The target was pseudouridine synthase B from Microsporidia. Its binding site was a surface of strands and loops, where hydrophobic patches lay among acidic and basic side chains.

Target sequence: MKSLFNKVEISSSCCLGKKDKRDINKQLGYEVLEKNETYMVHRCKNKASLISLGGSAILFCLNRKYFPTIRYLEGHGGGFYEVFLDEGALEPLCRGADVMIPGVLKYKDLIKKGFEAGDTIVVRIIGKSIVAVGEAIVGLKDMEASSRGVGIEVYHRVGDGLYTERQL

Starting nanobody (VHH) sequence: QVQLQESGGGLVQAGGSLRLSCAASGFTSDDYSMGWYRQAPGKEREFVAWIGTFGNTYYADSVKGRFTISRDNAKNTVYLQMNSLKPEDTAVYYCARAERSGDKINFYWGQGTQVTVSS

A model of the two together, with the target as the first chain:
Amino acid sequence: MKSLFNKVEISSSCCLGKKDKRDINKQLGYEVLEKNETYMVHRCKNKASLISLGGSAILFCLNRKYFPTIRYLEGHGGGFYEVFLDEGALEPLCRGADVMIPGVLKYKDLIKKGFEAGDTIVVRIIGKSIVAVGEAIVGLKDMEASSRGVGIEVYHRVGDGLYTERQL
Amino acid sequence: QVQLQESGGGLVQAGGSLRLSCAASGFTSDDYSMGWYRQAPGKEREFVAWIGTFGNTYYADSVKGRFTISRDNAKNTVYLQMNSLKPEDTAVYYCARAERSGDKINFYWGQGTQVTVSS
């Protein structure tokens, strides 16, 4: 299976402007990008963009939508919807699989907030770490009405180039 | 304004092949994923195949190795090549599309096309 960040190949970089910083925080719904910090924007060959602080990627951008990296989430709590999977999901996820609706629903009672289609989803293995970041294709209510299919499209996962590259 | 139109369904003998098409019109985004579901009489709509925004493909176990999903971005069309058809593949096949609109993803369904596999 293909993975968006199988490796990270940067074609150009520049400083992130103050207006862009405000627009990104507004889209994310809270202040991920701090006023007094200097961030870099990196354009990748796969048409994604990365935002970094001190060489560490904290956000990635797909089609003008920003998502947190797993590394950022390891150091920062809250703000994003979470779903929970058992350990059996780890190998398929690392090989490039998306999250199917039955997998999300198996542990739906652990989900603290319901989400809608288009919401950023953090995928956690029960009792362990965050393993993936993606986007809900189907809202949680609609998943409960539908028995099968892709629920979450995964963009970034542990073991991909974005995760393994600690410094850009 | 937006529309998904399936075509290519019909009657075919077991072991035969069909190619379904789903043409998308009125959509303005390249940021989408699409696929196919099917519903046999008296059964729930079930997942068949999906092609993600970045080209990854997913198949129900019942169709793996026999069905192939593909996409032509220039024509805004997704195809389902169905080989080695069996009577249990008989169903109405629905195209589905998930597309970003701003900060949201909207999920759209086509009207469906009948596939009938005779023994």

Every structure and every effect on binding described here came from computation rather than experiment. Residues are numbered sequentially along each chain, not by an antibody scheme. Each candidate was made from the running best, initially the starting nanobody, and replaced it only if it fared better.

## Candidate 1: D31→N and I105→S

In the binder's CDR1, D31 hydrogen-bonded to target N63. In CDR3, I105 lay against target A117, G118 and E135 and shared a backbone hydrogen bond with A117. Once D31→N and I105→S were made, the binder was predicted to grip more loosely than the running best. It could not be placed reliably on the target, and neither substitution could be blamed alone.

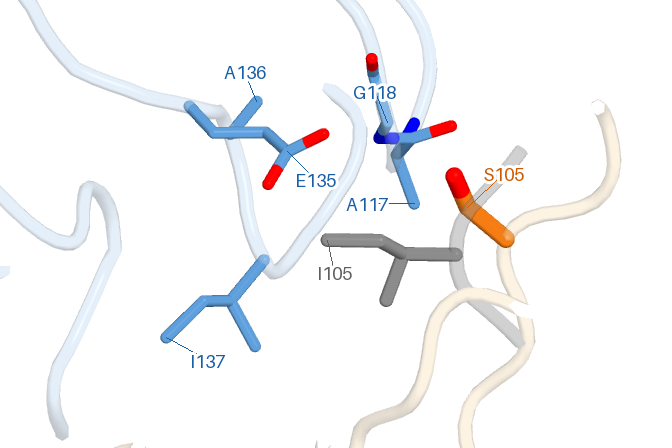
I105→S overlaid on the earlier pose, with the old side chain gray, the new one orange, and target residues including A117, G118 and E135 blue. Throughout, dashed lines are the polar contacts of just the one model drawn; the discussion ignores those that don't recur across predictions.

## Candidate 2: R100→H

Binder R100, in CDR3, formed a salt bridge with target E135 while lying close to the like-charged target K65. In the prediction, R100→H seemed to hurt binding. The new contacts were uncertain, but histidine, shorter and mostly uncharged, probably could not sustain the salt bridge.

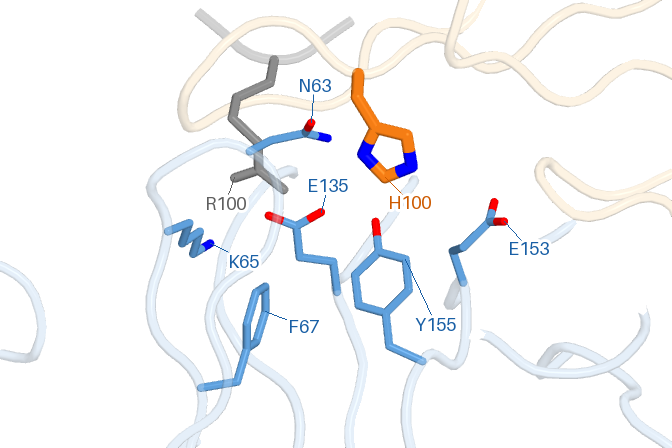
R100→H near target K65, E135 and Y155.

## Candidate 3: T53→I and N56→D

In CDR2, binder T53 hydrogen-bonded to target E153 through both backbone and side chain, and binder N56 bonded to the backbone of target K2. As a result of T53→I and N56→D, predicted affinity was lost. No dependable complex emerged. Isoleucine lacks a hydroxyl, and aspartate would bring negative charge near target D98, so either could have contributed.

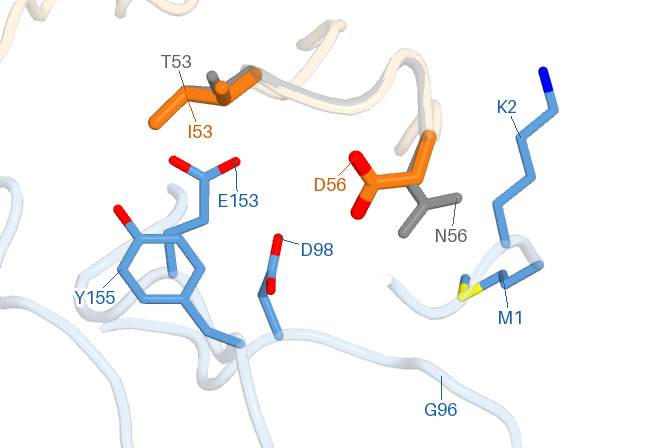
T53→I and N56→D overlaid on the earlier pose, near target K2, D98 and E153.

## Candidate 4: F54→W

The ring of binder F54, in CDR2, rested against target L4, L62 and Y155. Introducing F54→W decreased the computed affinity. The binding geometry was unresolved, although this hydrophobic patch may have lacked room for the larger indole.

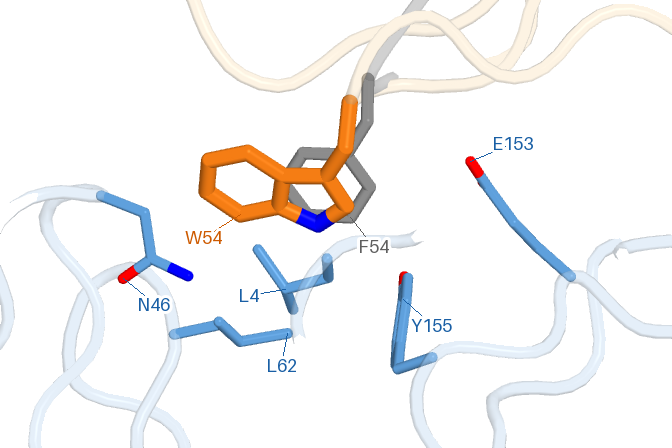
F54→W among target L4, L62 and Y155.

## Candidate 5: T53→P

Here binder T53, the hydrogen-bonding partner of target E153, was changed alone. Owing to T53→P, the modelled complex weakened, and its arrangement became uncertain. Proline has neither a backbone NH nor a hydroxyl, so it presumably left that carboxylate without the donors threonine had supplied.

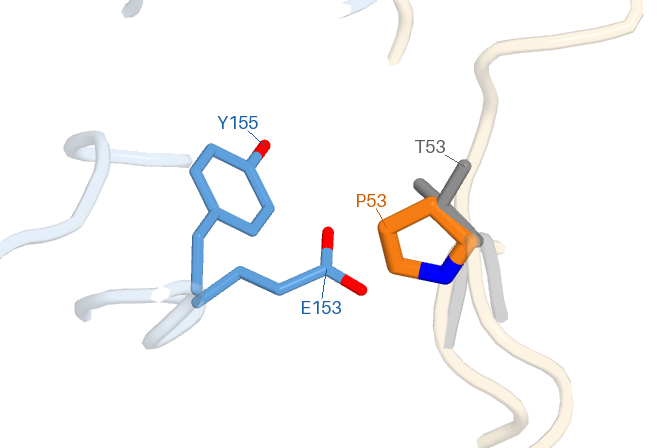
T53→P overlaid on the earlier pose, beside target E153 and Y155.

## Candidate 6: Y58→K

Binder Y58, in CDR2, contacted target M1, D98 and V150 and hydrogen-bonded to both the backbone and side chain of D98. Predicted affinity for the Y58→K variant went down. No trustworthy structure showed why. A nearby aspartate was apparently not enough to make a flexible, charged side chain suit this partly hydrophobic spot.

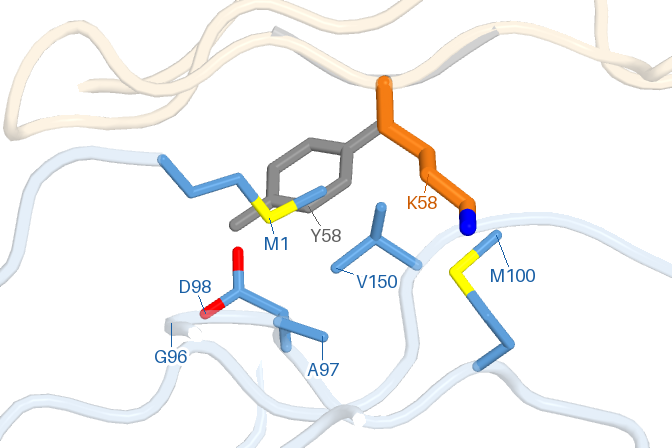
Y58→K overlaid on the earlier pose, near target M1, D98 and V150.

## Candidate 7: I105→H

Binder I105 covered target A117, G118 and E135. With I105→H in place, the binder was expected to hold the target more loosely than the running best did. Histidine's contacts could not be established, but a flat, polar ring may have fitted this surface less well than a branched hydrocarbon.

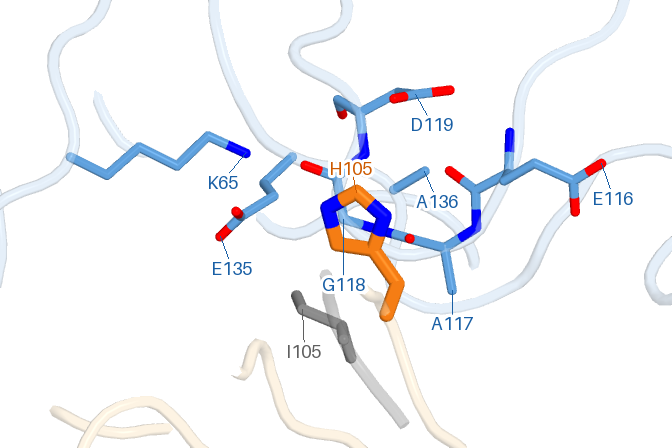
I105→H overlaid on the earlier pose, near target A117, G118 and E135.

## Candidate 8: S33→Y

Binder S33, in CDR1, only grazed target I137 and E153. As modelled, S33→Y appeared to impair binding, and the binder found no convincing placement. Light contact need not mean spare room, and tyrosine may have crowded the interface.

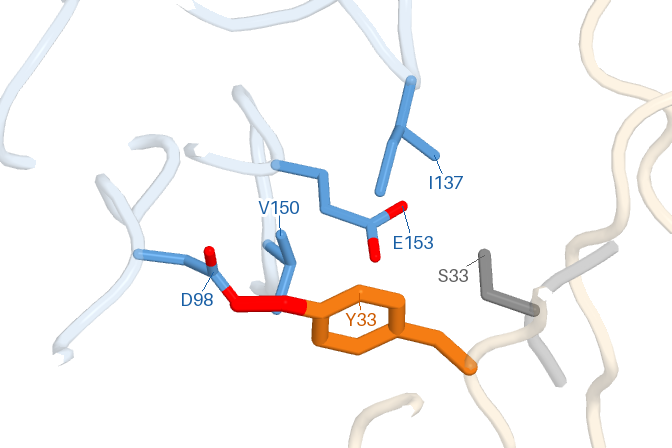
S33→Y near target I137, V150 and E153.

## Candidate 9: N56→S

Binder N56 reached the backbone of target K2 with a hydrogen bond. As a result of N56→S, computed affinity fell. The variant's geometry was in doubt, but serine was plausibly too short to bond where the amide had.

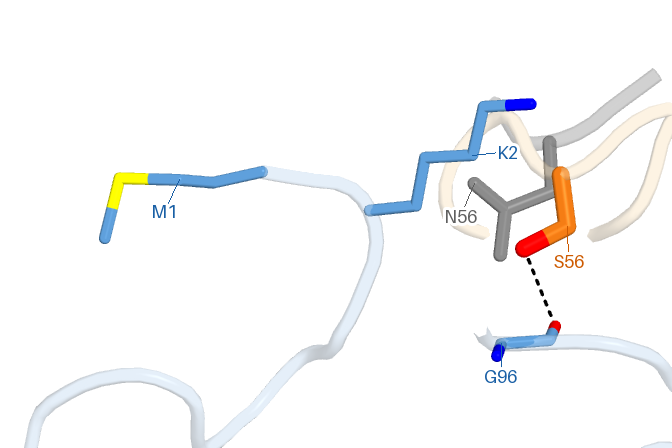
N56→S beside target M1, K2 and G96.

## Candidate 10: D103→T

Binder D103, in CDR3, made only glancing contact with target Q27, K65 and G118. Introducing D103→T increased predicted affinity, and this candidate became the running best. Threonine merely brushed target K65 and G118, so the contacts did not explain the gain.

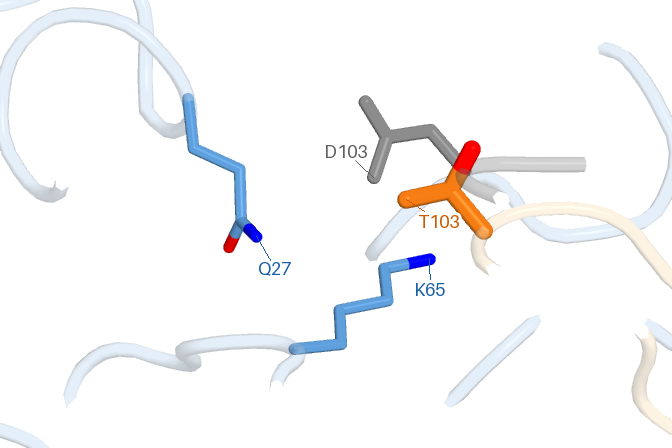
D103→T near target Q27 and K65.

## Candidate 11: Y58→N and F107→L

Binder Y58 now touched target M1, A97, D98 and V150, with its hydrogen bonds to D98 intact. Binder F107, in CDR3, leaned on target I137. Owing to Y58→N and F107→L, the modelled complex strengthened, and both were carried forward.

N58 kept the bonds to the backbone and side chain of target D98 and lay against target M100 and V150, whereas L107 had no consistent partner. Elsewhere, binder S33 gained a hydrogen bond to target E153, binder F47 met target V150, and binder N56 switched its bond from target K2 to D98. Smaller side chains may have let the interface settle differently, but the two effects could not be separated.

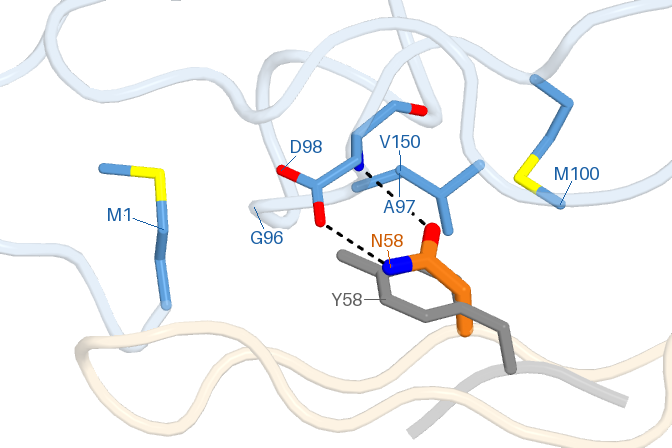
Y58→N near target D98, M100 and V150.

## Candidate 12: R100→L

In the running best, binder R100 formed a salt bridge with target E135 and a hydrogen bond with target Y155. Predicted affinity for the R100→L variant went down sharply, and no reliable bound structure was obtained. Leucine can make neither interaction. Together with the histidine result, this suggested a need for a long, positively charged side chain.

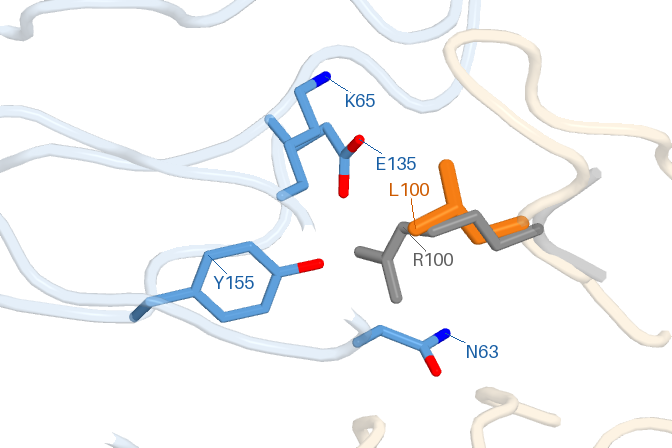
R100→L near target K65, E135 and Y155.

## Candidate 13: N58→Q

Binder N58 hydrogen-bonded to target D98 and touched target M100 and V150. Once N58→Q was made, the binder was predicted to grip more tightly, and it became the running best.

Glutamine lay against target A97 and bonded only to the backbone of D98. Binder W50 gained a hydrogen bond to target D98 and binder E44 a salt bridge with target R148, while binder F47 lost contact with target V150. The longer amide may have freed the D98 carboxylate to pair with W50.

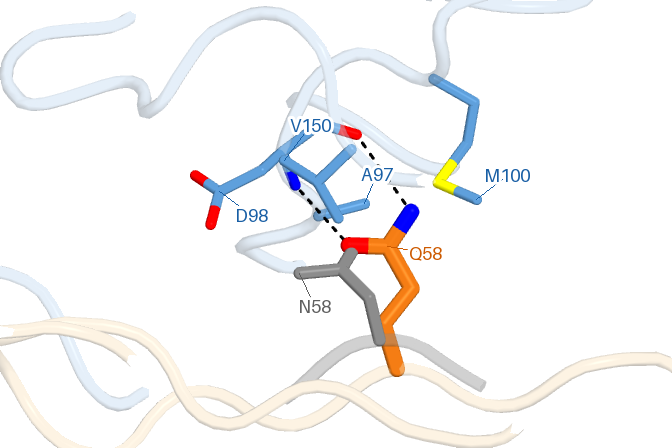
N58→Q beside target A97, D98 and M100.

## Candidate 14: D31→E and Q58→M

Binder D31 hydrogen-bonded to target N63, while binder Q58 touched target A97 and bonded to the backbone of target D98. In the prediction, D31→E with Q58→M seemed binding-neutral, so neither was kept. E31 scarcely reached N63, and M58 lay against target A97, D98 and M100 without the hydrogen bond. Added nonpolar contact may have offset the lost polar interactions.

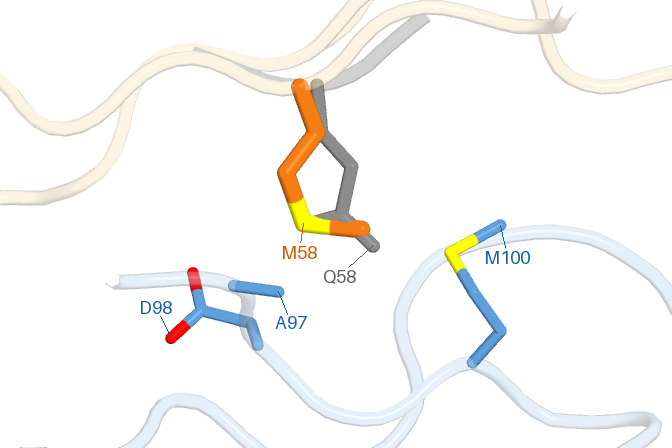
Q58→M beside target A97, D98 and M100.

## Candidate 15: D31→L

Binder D31 still rested on target N63 and hydrogen-bonded to it. As a result of D31→L, predicted affinity was gained, and the substitution joined the running best.

Leucine gave up the hydrogen bond but spread across target K47, L62 and N63. This broader contact probably suited the hydrocarbon of L62 and the lysine stem. The salt bridge from binder E44 to target R148 disappeared, suggesting that it was dispensable.

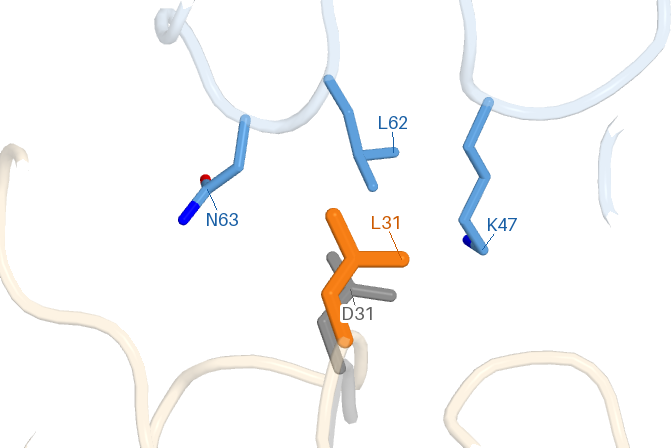
D31→L among target K47, L62 and N63.

## Candidate 16: D30→W and A98→M

Binder D30, in CDR1, formed a salt bridge with target K47, and binder A98, in CDR3, sat against target I137. Introducing D30→W and A98→M greatly decreased computed affinity and left the binder's position uncertain. Losing the charge pair, crowding I137, or both could have been responsible.

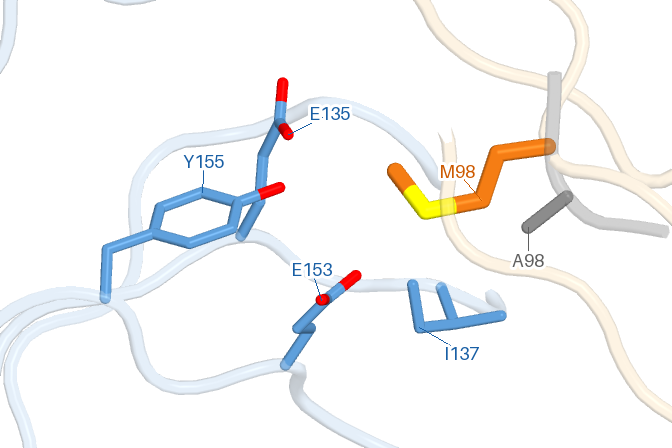
A98→M near target E135, I137 and E153.

## Candidate 17: I105→P

Binder I105 remained against target A117, G118 and E135. Owing to I105→P, the modelled complex weakened greatly. Proline still touched A117 and G118 but exchanged E135 for target I137, and binder L31 lost contact with target K47. The rigid ring may have reshaped CDR3 and shifted the binder enough to disturb CDR1.

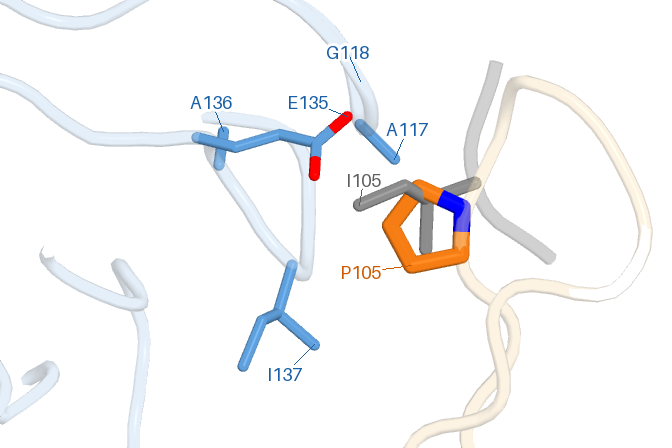
I105→P near target A117, G118, E135 and I137.

## Candidate 18: Q58→M

Binder Q58 contacted target A97 and D98 and hydrogen-bonded to the D98 backbone. Predicted affinity for the Q58→M variant stayed about the same, and glutamine was retained. Methionine again lay against target A97, D98 and M100. Made alone, the substitution supported the idea that extra nonpolar contact could stand in for this hydrogen bond.

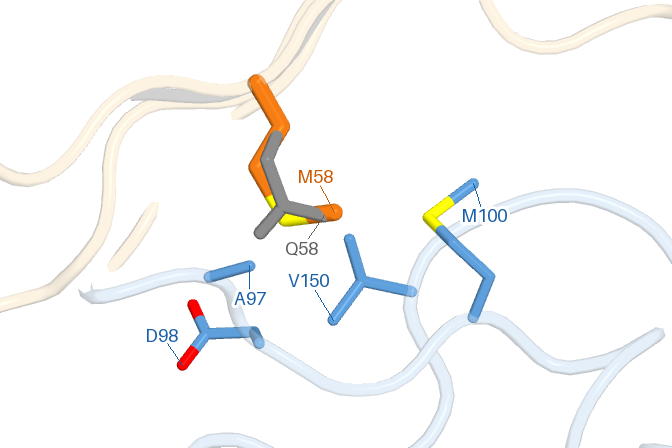
Q58→M near target A97, D98, M100 and V150.

## The final design and the target's preferences

The overall best was candidate 15, which differed from the start by D31→L, Y58→Q, D103→T and F107→L. It was predicted to bind far better than the starting nanobody, and its interface was modelled with confidence.

Final sequence: QVQLQESGGGLVQAGGSLRLSCAASGFTSDLYSMGWYRQAPGKEREFVAWIGTFGNTQYADSVKGRFTISRDNAKNTVYLQMNSLKPEDTAVYYCARAERSGTKINLYWGQGTQVTVSS

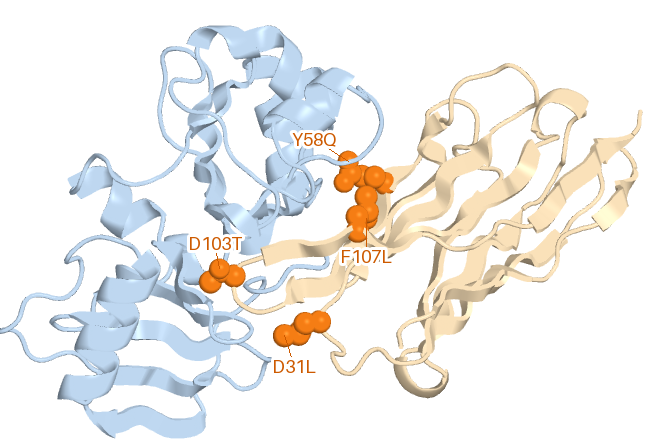
The whole final complex, with the target pale blue, the binder pale orange, and side chains that differ from the start as orange spheres.

The predictions favored a binder that supplied partners for the target's acidic residues. Target E135 paired with the long, positive R100, target E153 with the small hydroxyl-bearing S33 and T53, and target D98 with W50, N56 and Q58. At binder position 58, glutamine outdid asparagine, and methionine served about as well as glutamine. Binder D30 added a salt bridge to target K47.

Around these polar contacts, the predictions favored well-fitted hydrophobic side chains: leucine at 31 against target K47 and L62, phenylalanine at 54 against target L4, L62 and Y155, and isoleucine at 105 against target A117 and G118. Binder F47 covered target M100, and binder W50 and A98 met target I137. Threonine was preferred to aspartate at 103 for unclear reasons, while L107 was never assessed alone.

The binder changes to avoid, by these predictions, were added bulk at 33 or 54, proline at 53 or 105, histidine at 105, serine at 56, lysine at 58, and loss of the positive charge at 100.